User: The target is a bacterial PIN domain nuclease: MKLLLDTHAALWWVSDDDRFGTTAERLMLASDAQVLLSAVVMWEITVKQALGKLTVPPTWSQTLLAGGANELPITLRHAAKVGDLPDHHRDPFDRLLVAQALTEDAILLSRVPALHAYGAAIAW

The starting design is a helical minibinder: DADDSEEKFLFKILLRKFGDDKAAIAYLKEEIKKYEEGADDESDEEFIEFLKRILKRFEKRLAAQ

The two are predicted to dock like this:
């Protein structure tokens, strides 16, 4: 079962934060979980750190990968899929994550309710 | 501090995923080997030492059984 973390999900998971959703936690701990760490998440964090809007532990991604997460690169197919999405949500990071979730048949772990409108499987 | 939180997280996650100290030890040894083969700066070396601390924690558990 493929699970795709959004940015806050990734950060709350690696910090053992209580804000991580109860359903999402159950999925993450399942024996068949294939946790995906998208390059989109790294891109969003890098942008927000440069703007002074976010501070994260410097080893956050290495720690997730060492914990069994697998890197998901952005492919041409992912990027093209964004063009098929309706104009419900303007955040380009969220749109690309949804495109990846649809393309990879992954459940997107996200607290953002607006993402349900895209037809991706969402859990929290 | 962030290193302490990540150490507790990683120990907890590996213990839960494998449920077996021997399996967690084997996994960590492979991860350390991958990082050692790719290491090219001081931050990589610091992360390798972090993984080794967690490995020692699992080894101590196994030895105490």
């Amino acid at each position: 079962m493929k699970l795709l973390l959004d940015t806050h999900a990734a950060l709350w998971w690696v910090s053992d934060d209580d804000r991580f959703g109860t359903t999402a936690e159950r999925l993450m701990l399942a024996s068949d979980a294939q946790v995906l760490l998208s390059a989109v998440v790294m891109w969003e964090i890098t942008v927000k750190q440069a703007l002074g809007k976010l501070t994260v532990p410097p080893t956050w991604s290495q720690t997730l990968l060492a914990g069994g997460a697998n890197e998901l690169p952005i492919t041409l197919r992912h990027a093209a899929k964004v063009g098929d999405l309706p104009d419900h949500h303007r955040d380009p990071f969220d749109r690309l994550l949804v495109a990846q979730a649809l393309t990879e048949d992954a459940i997107l772990l996200s607290r953002v309710p607006a993402l349900h409108a895209y037809g991706a499987a969402i859990a929290w | 501090d962030a290193d302490d939180s990540e150490e507790k997280f990683l120990f907890k996650i590996l213990l839960r995923k494998f449920g077996d100290d021997k399996a967690a030890i084997a996994y960590l040894k492979e991860e350390i080997k991958k990082y050692e083969e790719g290491a090219d700066d001081e931050s990589d070396e610091e992360f390798i030492e972090f993984l080794k601390r967690i490995l020692k924690r699992f080894e101590k558990r196994l030895a105490a059984q």

Where do they meet?

Model: The target's site takes in helical W13 to S15, L29, W60 and Q62 to G67, plus loop residues D16, P57 to T59 and G68. All structures and binding changes here are computed, and none is confirmed by measurement.

User: What would you expect mutating the binder's Y to P at position 27 to do to binding?

Model: Probably weaken it. In helix 2, Y27 rests against the target's A66 and hydrogen-bonds to its backbone. Proline cannot donate that bond and tends to distort helices, which may be why the complex cannot be modelled reliably.

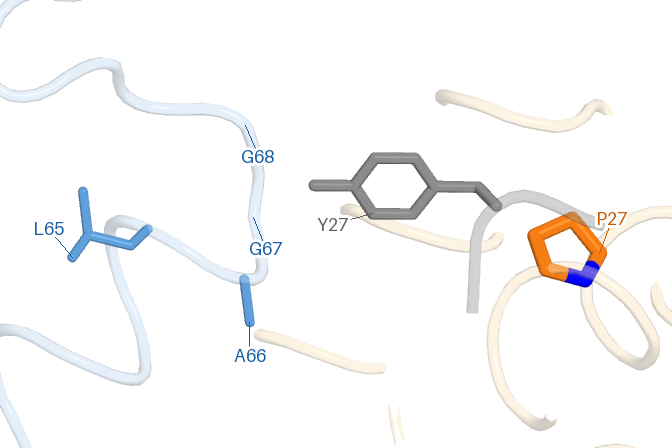
Y to P at position 27 near target L65 to G68, with the old side chain gray, the new one orange and target residues blue. Here and below, any dashes link polar atoms that lie close in one sampled model; only those that persist from model to model count as bonds in the text.

User: Relative to the starting design, is F to M at position 9 tighter or looser?

Model: Looser, by prediction. From helix 1, F9 covers the target's W13, V14 and T63. Methionine leaves the binding position uncertain, suggesting that this largely hydrophobic patch prefers a broad, rigid ring to a flexible chain.

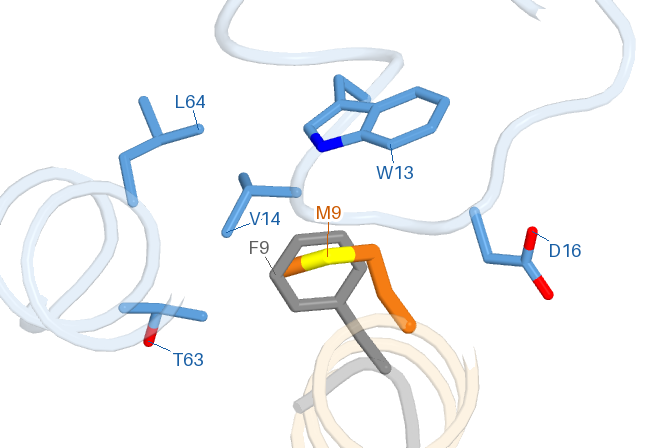
F to M at position 9, with target W13, V14, D16, T63 and L64.

User: Does F to M at position 47 outperform the starting design?

Model: No, it is predicted to underperform. F47, in helix 3, lies across the target's T59, Q62 and T63. No dependable complex emerges with methionine, which perhaps covers their carbon atoms less well.

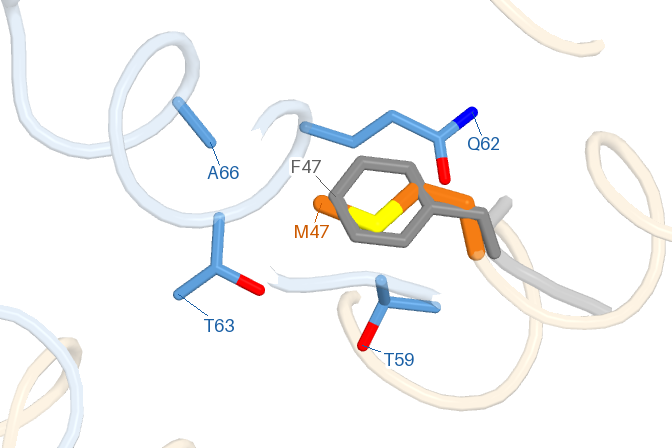
F to M at position 47, with target T59, Q62, T63 and A66.

User: Is it an improvement to combine K to R at position 12, R to N at position 16 and L to R at position 51?

Model: No, the prediction is a setback. Originally, the binder's K12 forms a salt bridge with target D16, its R16 leans on target L29, and its L51 grazes target A66. The variant has no trustworthy placement, and no single mutation can be blamed.

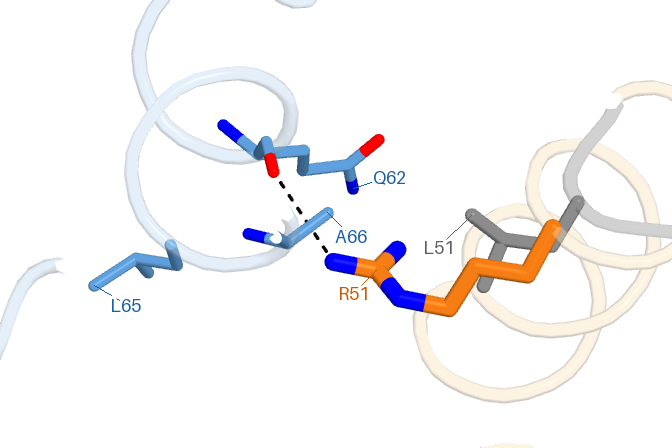
L to R at position 51, with target Q62, L65 and A66.

User: What would L to V at position 10 do to binding, if anything?

Model: Probably nothing. In helix 1, L10 touches the target's A66, and valine touches both A66 and T63. The binder's L14, K17 and L51 gain contacts, while its A2 leaves target P57 and its E6 leaves target T63. These shifts may cancel, and the starting design stays the best design so far.

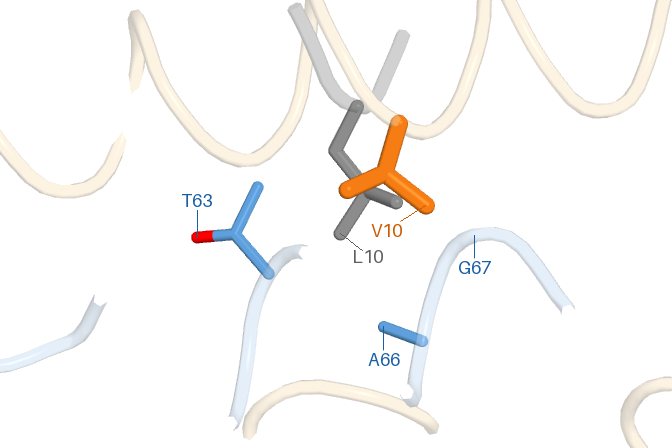
L to V at position 10, with target T63, A66 and G67.

User: Is F to T at position 47 tighter or looser?

Model: Looser, as modelled. The ring over the target's T59, Q62 and T63 gives way to a short polar side chain, and the complex becomes uncertain. Together with the methionine result, this suggests a need for a large, flat surface.

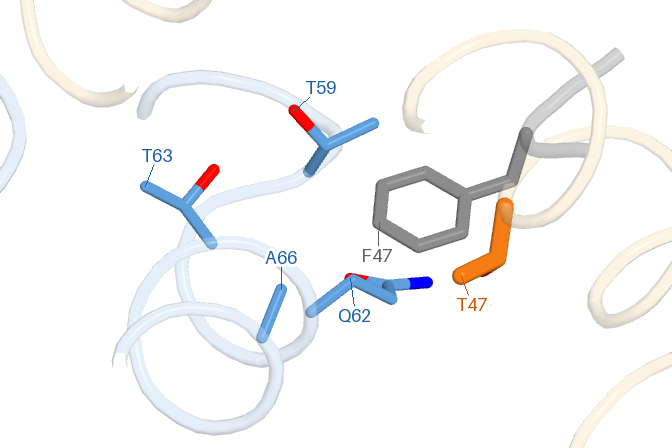
F to T at position 47, with target T59, Q62, T63 and A66.

User: Does S to G at position 5 outperform the best design so far?

Model: Yes, it is predicted to, and it is carried forward. S5 brushes the target's S15, while glycine lies lightly against V14, S15 and D16. Removing the side chain may let helix 1 settle better. The binder's E6 gains target P57 and its F50 gains target T63, although its A2 and Y27 lose some packing.

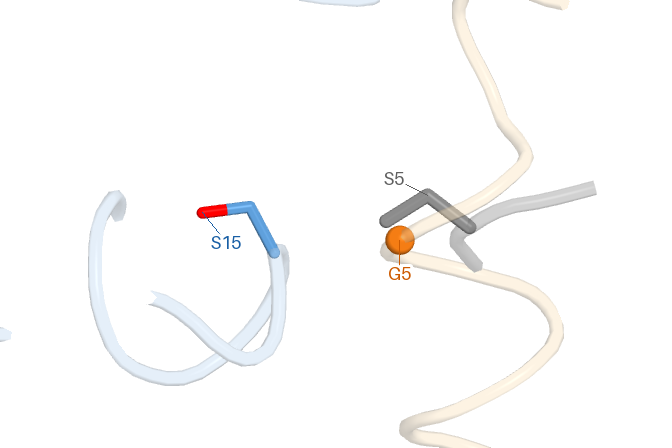
S to G at position 5, with target S15.

User: Is L to F at position 10 an improvement?

Model: No, computed binding declines. Phenylalanine adds the target's T63 to the A66 contact, and the binder's E46 reaches target P58. But the binder's E6 leaves target P57, and its Y27 loses the hydrogen bond to A66. Since valine is tolerated, the ring may simply be too bulky.

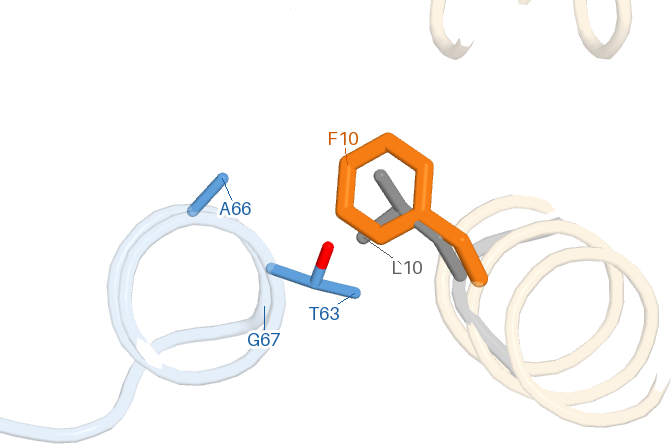
L to F at position 10, with target T63, A66 and G67.

User: What would you expect from G to D at position 5?

Model: Much weaker predicted binding, with no reliable placement. Glycine sits beside the target's V14, S15 and D16, so aspartate plausibly crowds the spot and also repels D16.

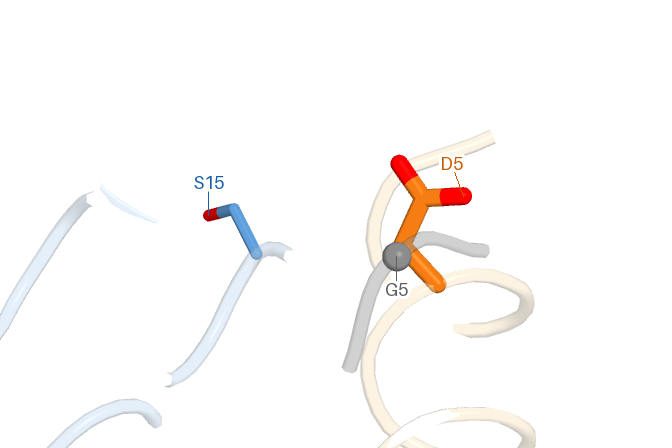
G to D at position 5, with target S15.

User: Relative to the best design so far, is K to R at position 8 tighter or looser?

Model: Tighter in the prediction, so it is kept. K8, in helix 1, only skims the target's D16, whereas arginine lies against it and forms a salt bridge. Its longer reach and broad charged end likely suit that carboxylate. The binder's F9 also gains target G67.

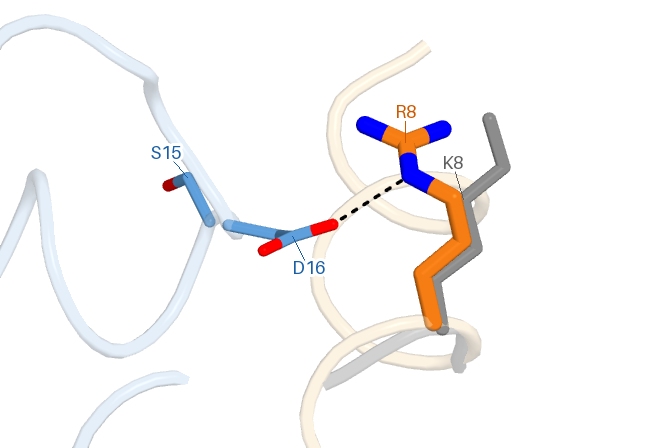
K to R at position 8, with target S15 and D16.

User: Does G to K at position 5 outperform that design?

Model: No, it is predicted to underperform by a wide margin. Lysine makes only glancing contact with the target's V14 and S15. The binder's E6 gains a hydrogen bond to the backbone of target W60, but its R8 loses target D16 and its F9 loses target G67. The added side chain seems to unseat helix 1.

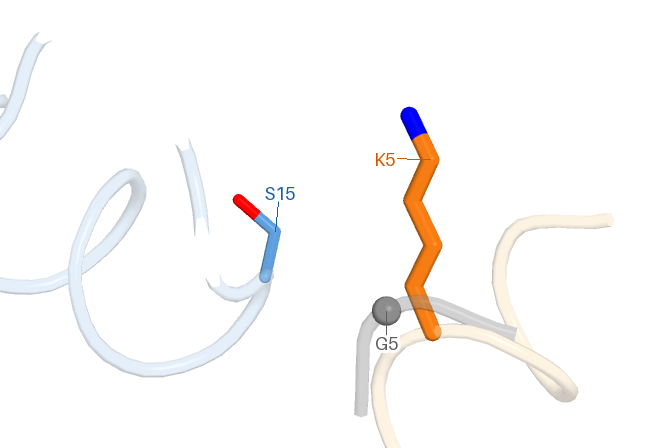
G to K at position 5, with target S15.

User: Is the next step an improvement, with R to V at position 8, L to R at position 10 and Y to F at position 27?

Model: No, it is a large predicted setback, and the complex is uncertain. Valine cannot form the salt bridge to target D16, arginine puts a charge where leucine meets target A66, and phenylalanine lacks the hydroxyl to bond with A66's backbone. Their separate costs are unknown.

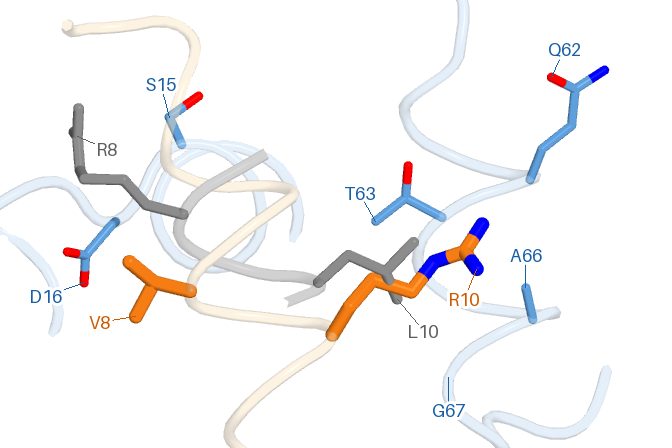
L to R at position 10 and R to V at position 8, with target S15, D16, Q62, T63, A66 and G67.

User: What would E to Q at position 46 do?

Model: Probably nothing, and it is not kept. In helix 3, E46 rests on the target's T59, while glutamine just brushes P58 and T59. The binder's E6 picks up target V14. The charge at position 46 appears to matter little.

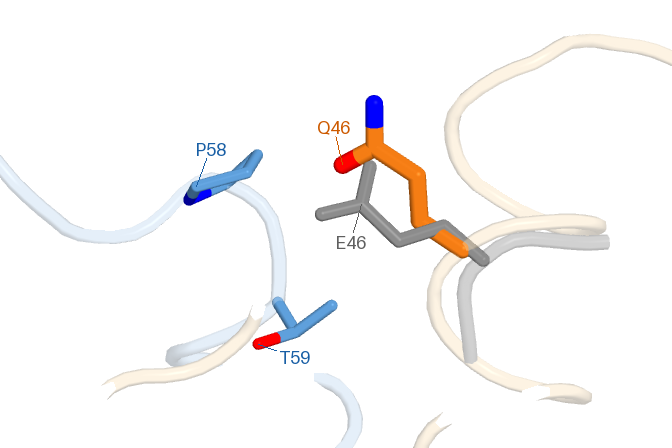
E to Q at position 46, with target P58 and T59.

User: Is G to S at position 5 tighter or looser than the best design so far?

Model: Far looser, by prediction. Serine presses on the target's S15, and the binder's E6 bonds to the backbone of target W60. The binder's R8 keeps its salt bridge but loses its packing, its F9 leaves target G67, and its R16 loses a hydrogen bond to the backbone of target L29. Even a small side chain seems to disturb the helix's fit.

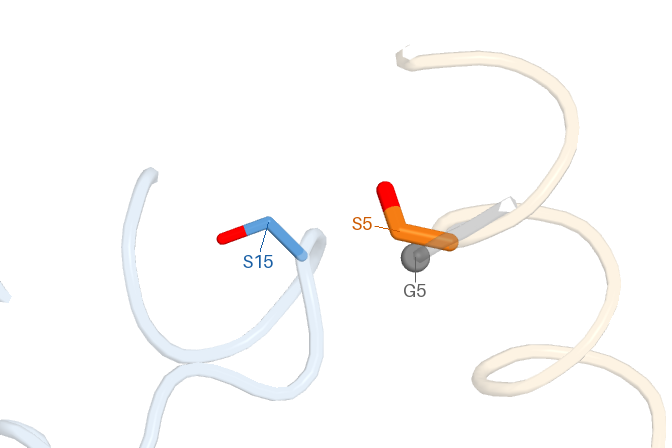
G to S at position 5, with target S15.

User: Does Y to R at position 27 outperform the best design so far?

Model: No, it is predicted to underperform. Tyrosine's hydrogen bond to the backbone of target A66 gives way to faint contact with L65, A66 and G68. Arginine can donate hydrogen bonds, but a rigid ring probably positions the donor better.

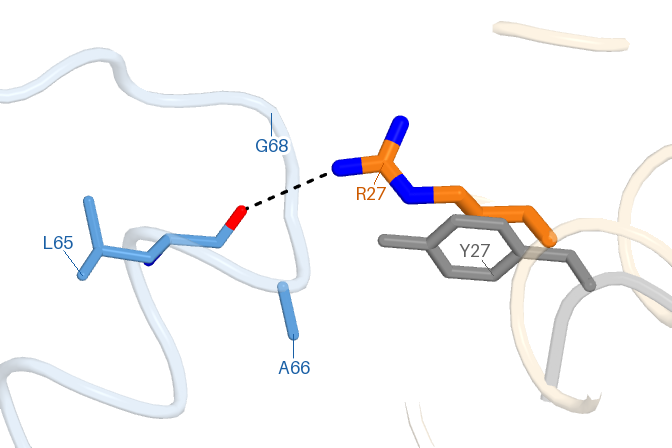
Y to R at position 27, with target L65, A66 and G68.

User: Is G to R at position 5 an improvement?

Model: No, predicted binding falls. Unlike glycine, arginine sits firmly against the target's S15 and hydrogen-bonds to its backbone, but the binder's R8 loses target D16 and its E6 loses packing against target T59. The new bond may explain why arginine costs less than lysine or serine.

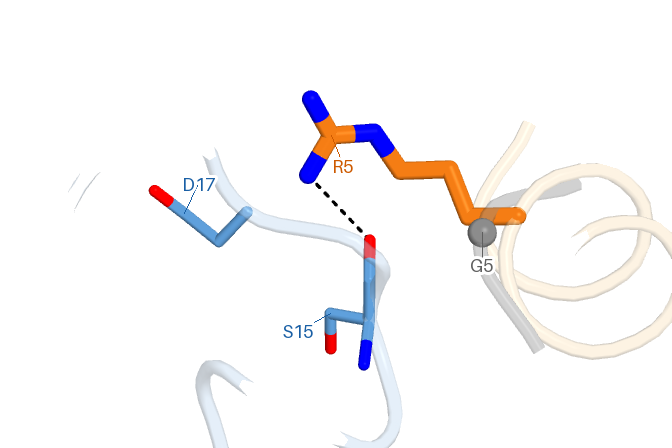
G to R at position 5, with target S15 and D17.

User: What would you expect R to H at position 16 to do?

Model: Probably strengthen binding, and it is carried forward. Both helix 1 residues touch the target's L29 and hydrogen-bond to its backbone, and the binder's K12 now also nestles against target D16. A compact ring may hold that geometry more easily, though the contacts explain little of the gain.

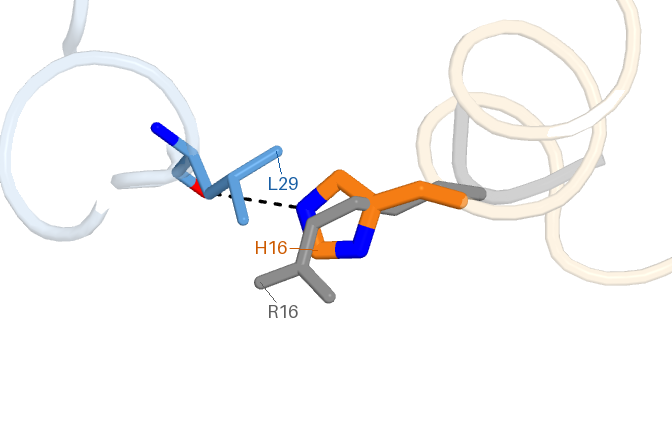
R to H at position 16, with target L29.

User: Is binding tighter or looser with S to V at position 43, E to Q at position 46 and E to A at position 49?

Model: Tighter, as computed, and all three helix 3 mutations are kept. S43 has no lasting contact, whereas valine meets the target's P58, a natural hydrophobic partner. Position 46 moves from grazing P58 to resting on T59, and position 49 stays clear of the target. Glutamine alone was neutral in an earlier design, but this step does not isolate any mutation's share.

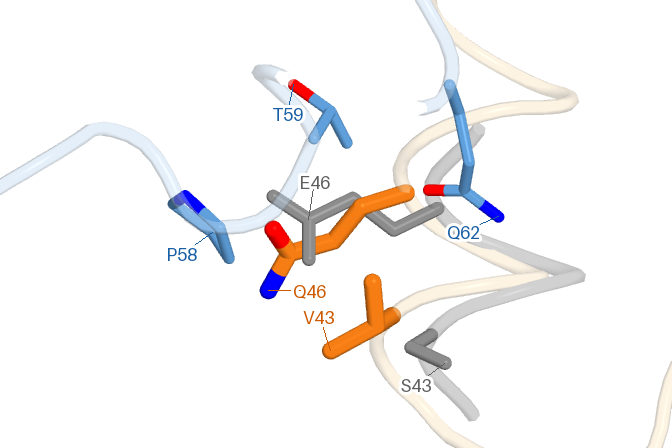
S to V at position 43 and E to Q at position 46, with target P58, T59 and Q62.

User: Does combining A to D at position 2, E to M at position 6 and F to L at position 50 outperform the best design so far?

Model: No, it is predicted to underperform. Aspartate loosens position 2's contact with target P57, and leucine loosens position 50's with target T63. Methionine touches the target's V14, P57, T59 and T63 but cannot keep glutamate's hydrogen bonds to those threonines. The binder's L10 gains T63. Any of the three mutations could be responsible.

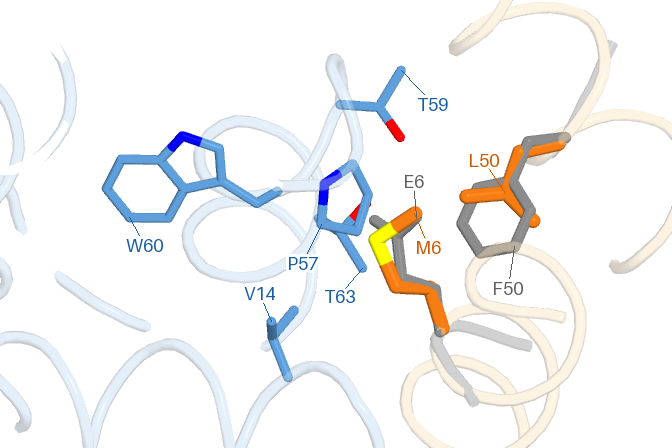
E to M at position 6 and F to L at position 50, with target V14, P57, T59, W60 and T63.

User: Which design is best overall?

Model: The one carrying G5, R8, H16, V43, Q46 and A49: DADDGEERFLFKILLHKFGDDKAAIAYLKEEIKKYEEGADDEVDEQFIAFLKRILKRFEKRLAAQ

It is predicted to bind far better than the starting design, and its interface is modelled with confidence.

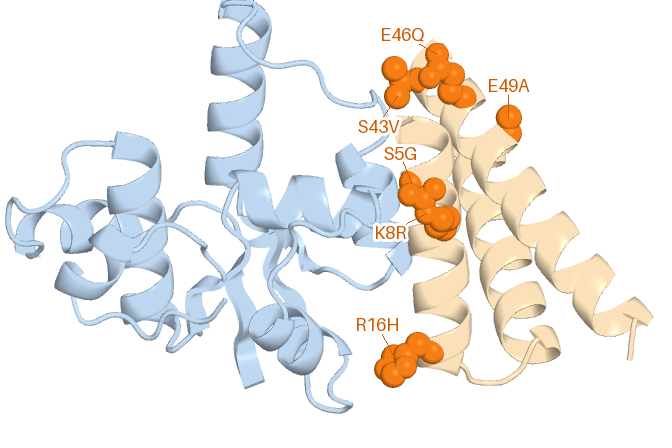
The whole final complex, with the target pale blue, the binder pale orange and side chains that differ from the start as orange spheres.

User: What does this target want from a binder?

Model: The predictions favor aromatic rings at the core: binder F9 over the target's W13, V14 and T63, F47 across its T59, Q62 and T63, and Y27 bonding to its A66 backbone. Position 5 does best as glycine, and position 10 as a modest aliphatic residue, leucine or valine.

Around that core, they favor binder R8 and K12 paired with target D16, and H16 at target L29. The best design also has E6 hydrogen-bonded to the target's threonines, F50 against T63, V43 against P58 and Q46 against T59, though the evidence favoring these comes only from grouped mutations.

They disfavor replacing the core rings, adding bulk at position 10, and every side chain tried at position 5, where even a new contact comes with losses elsewhere along helix 1.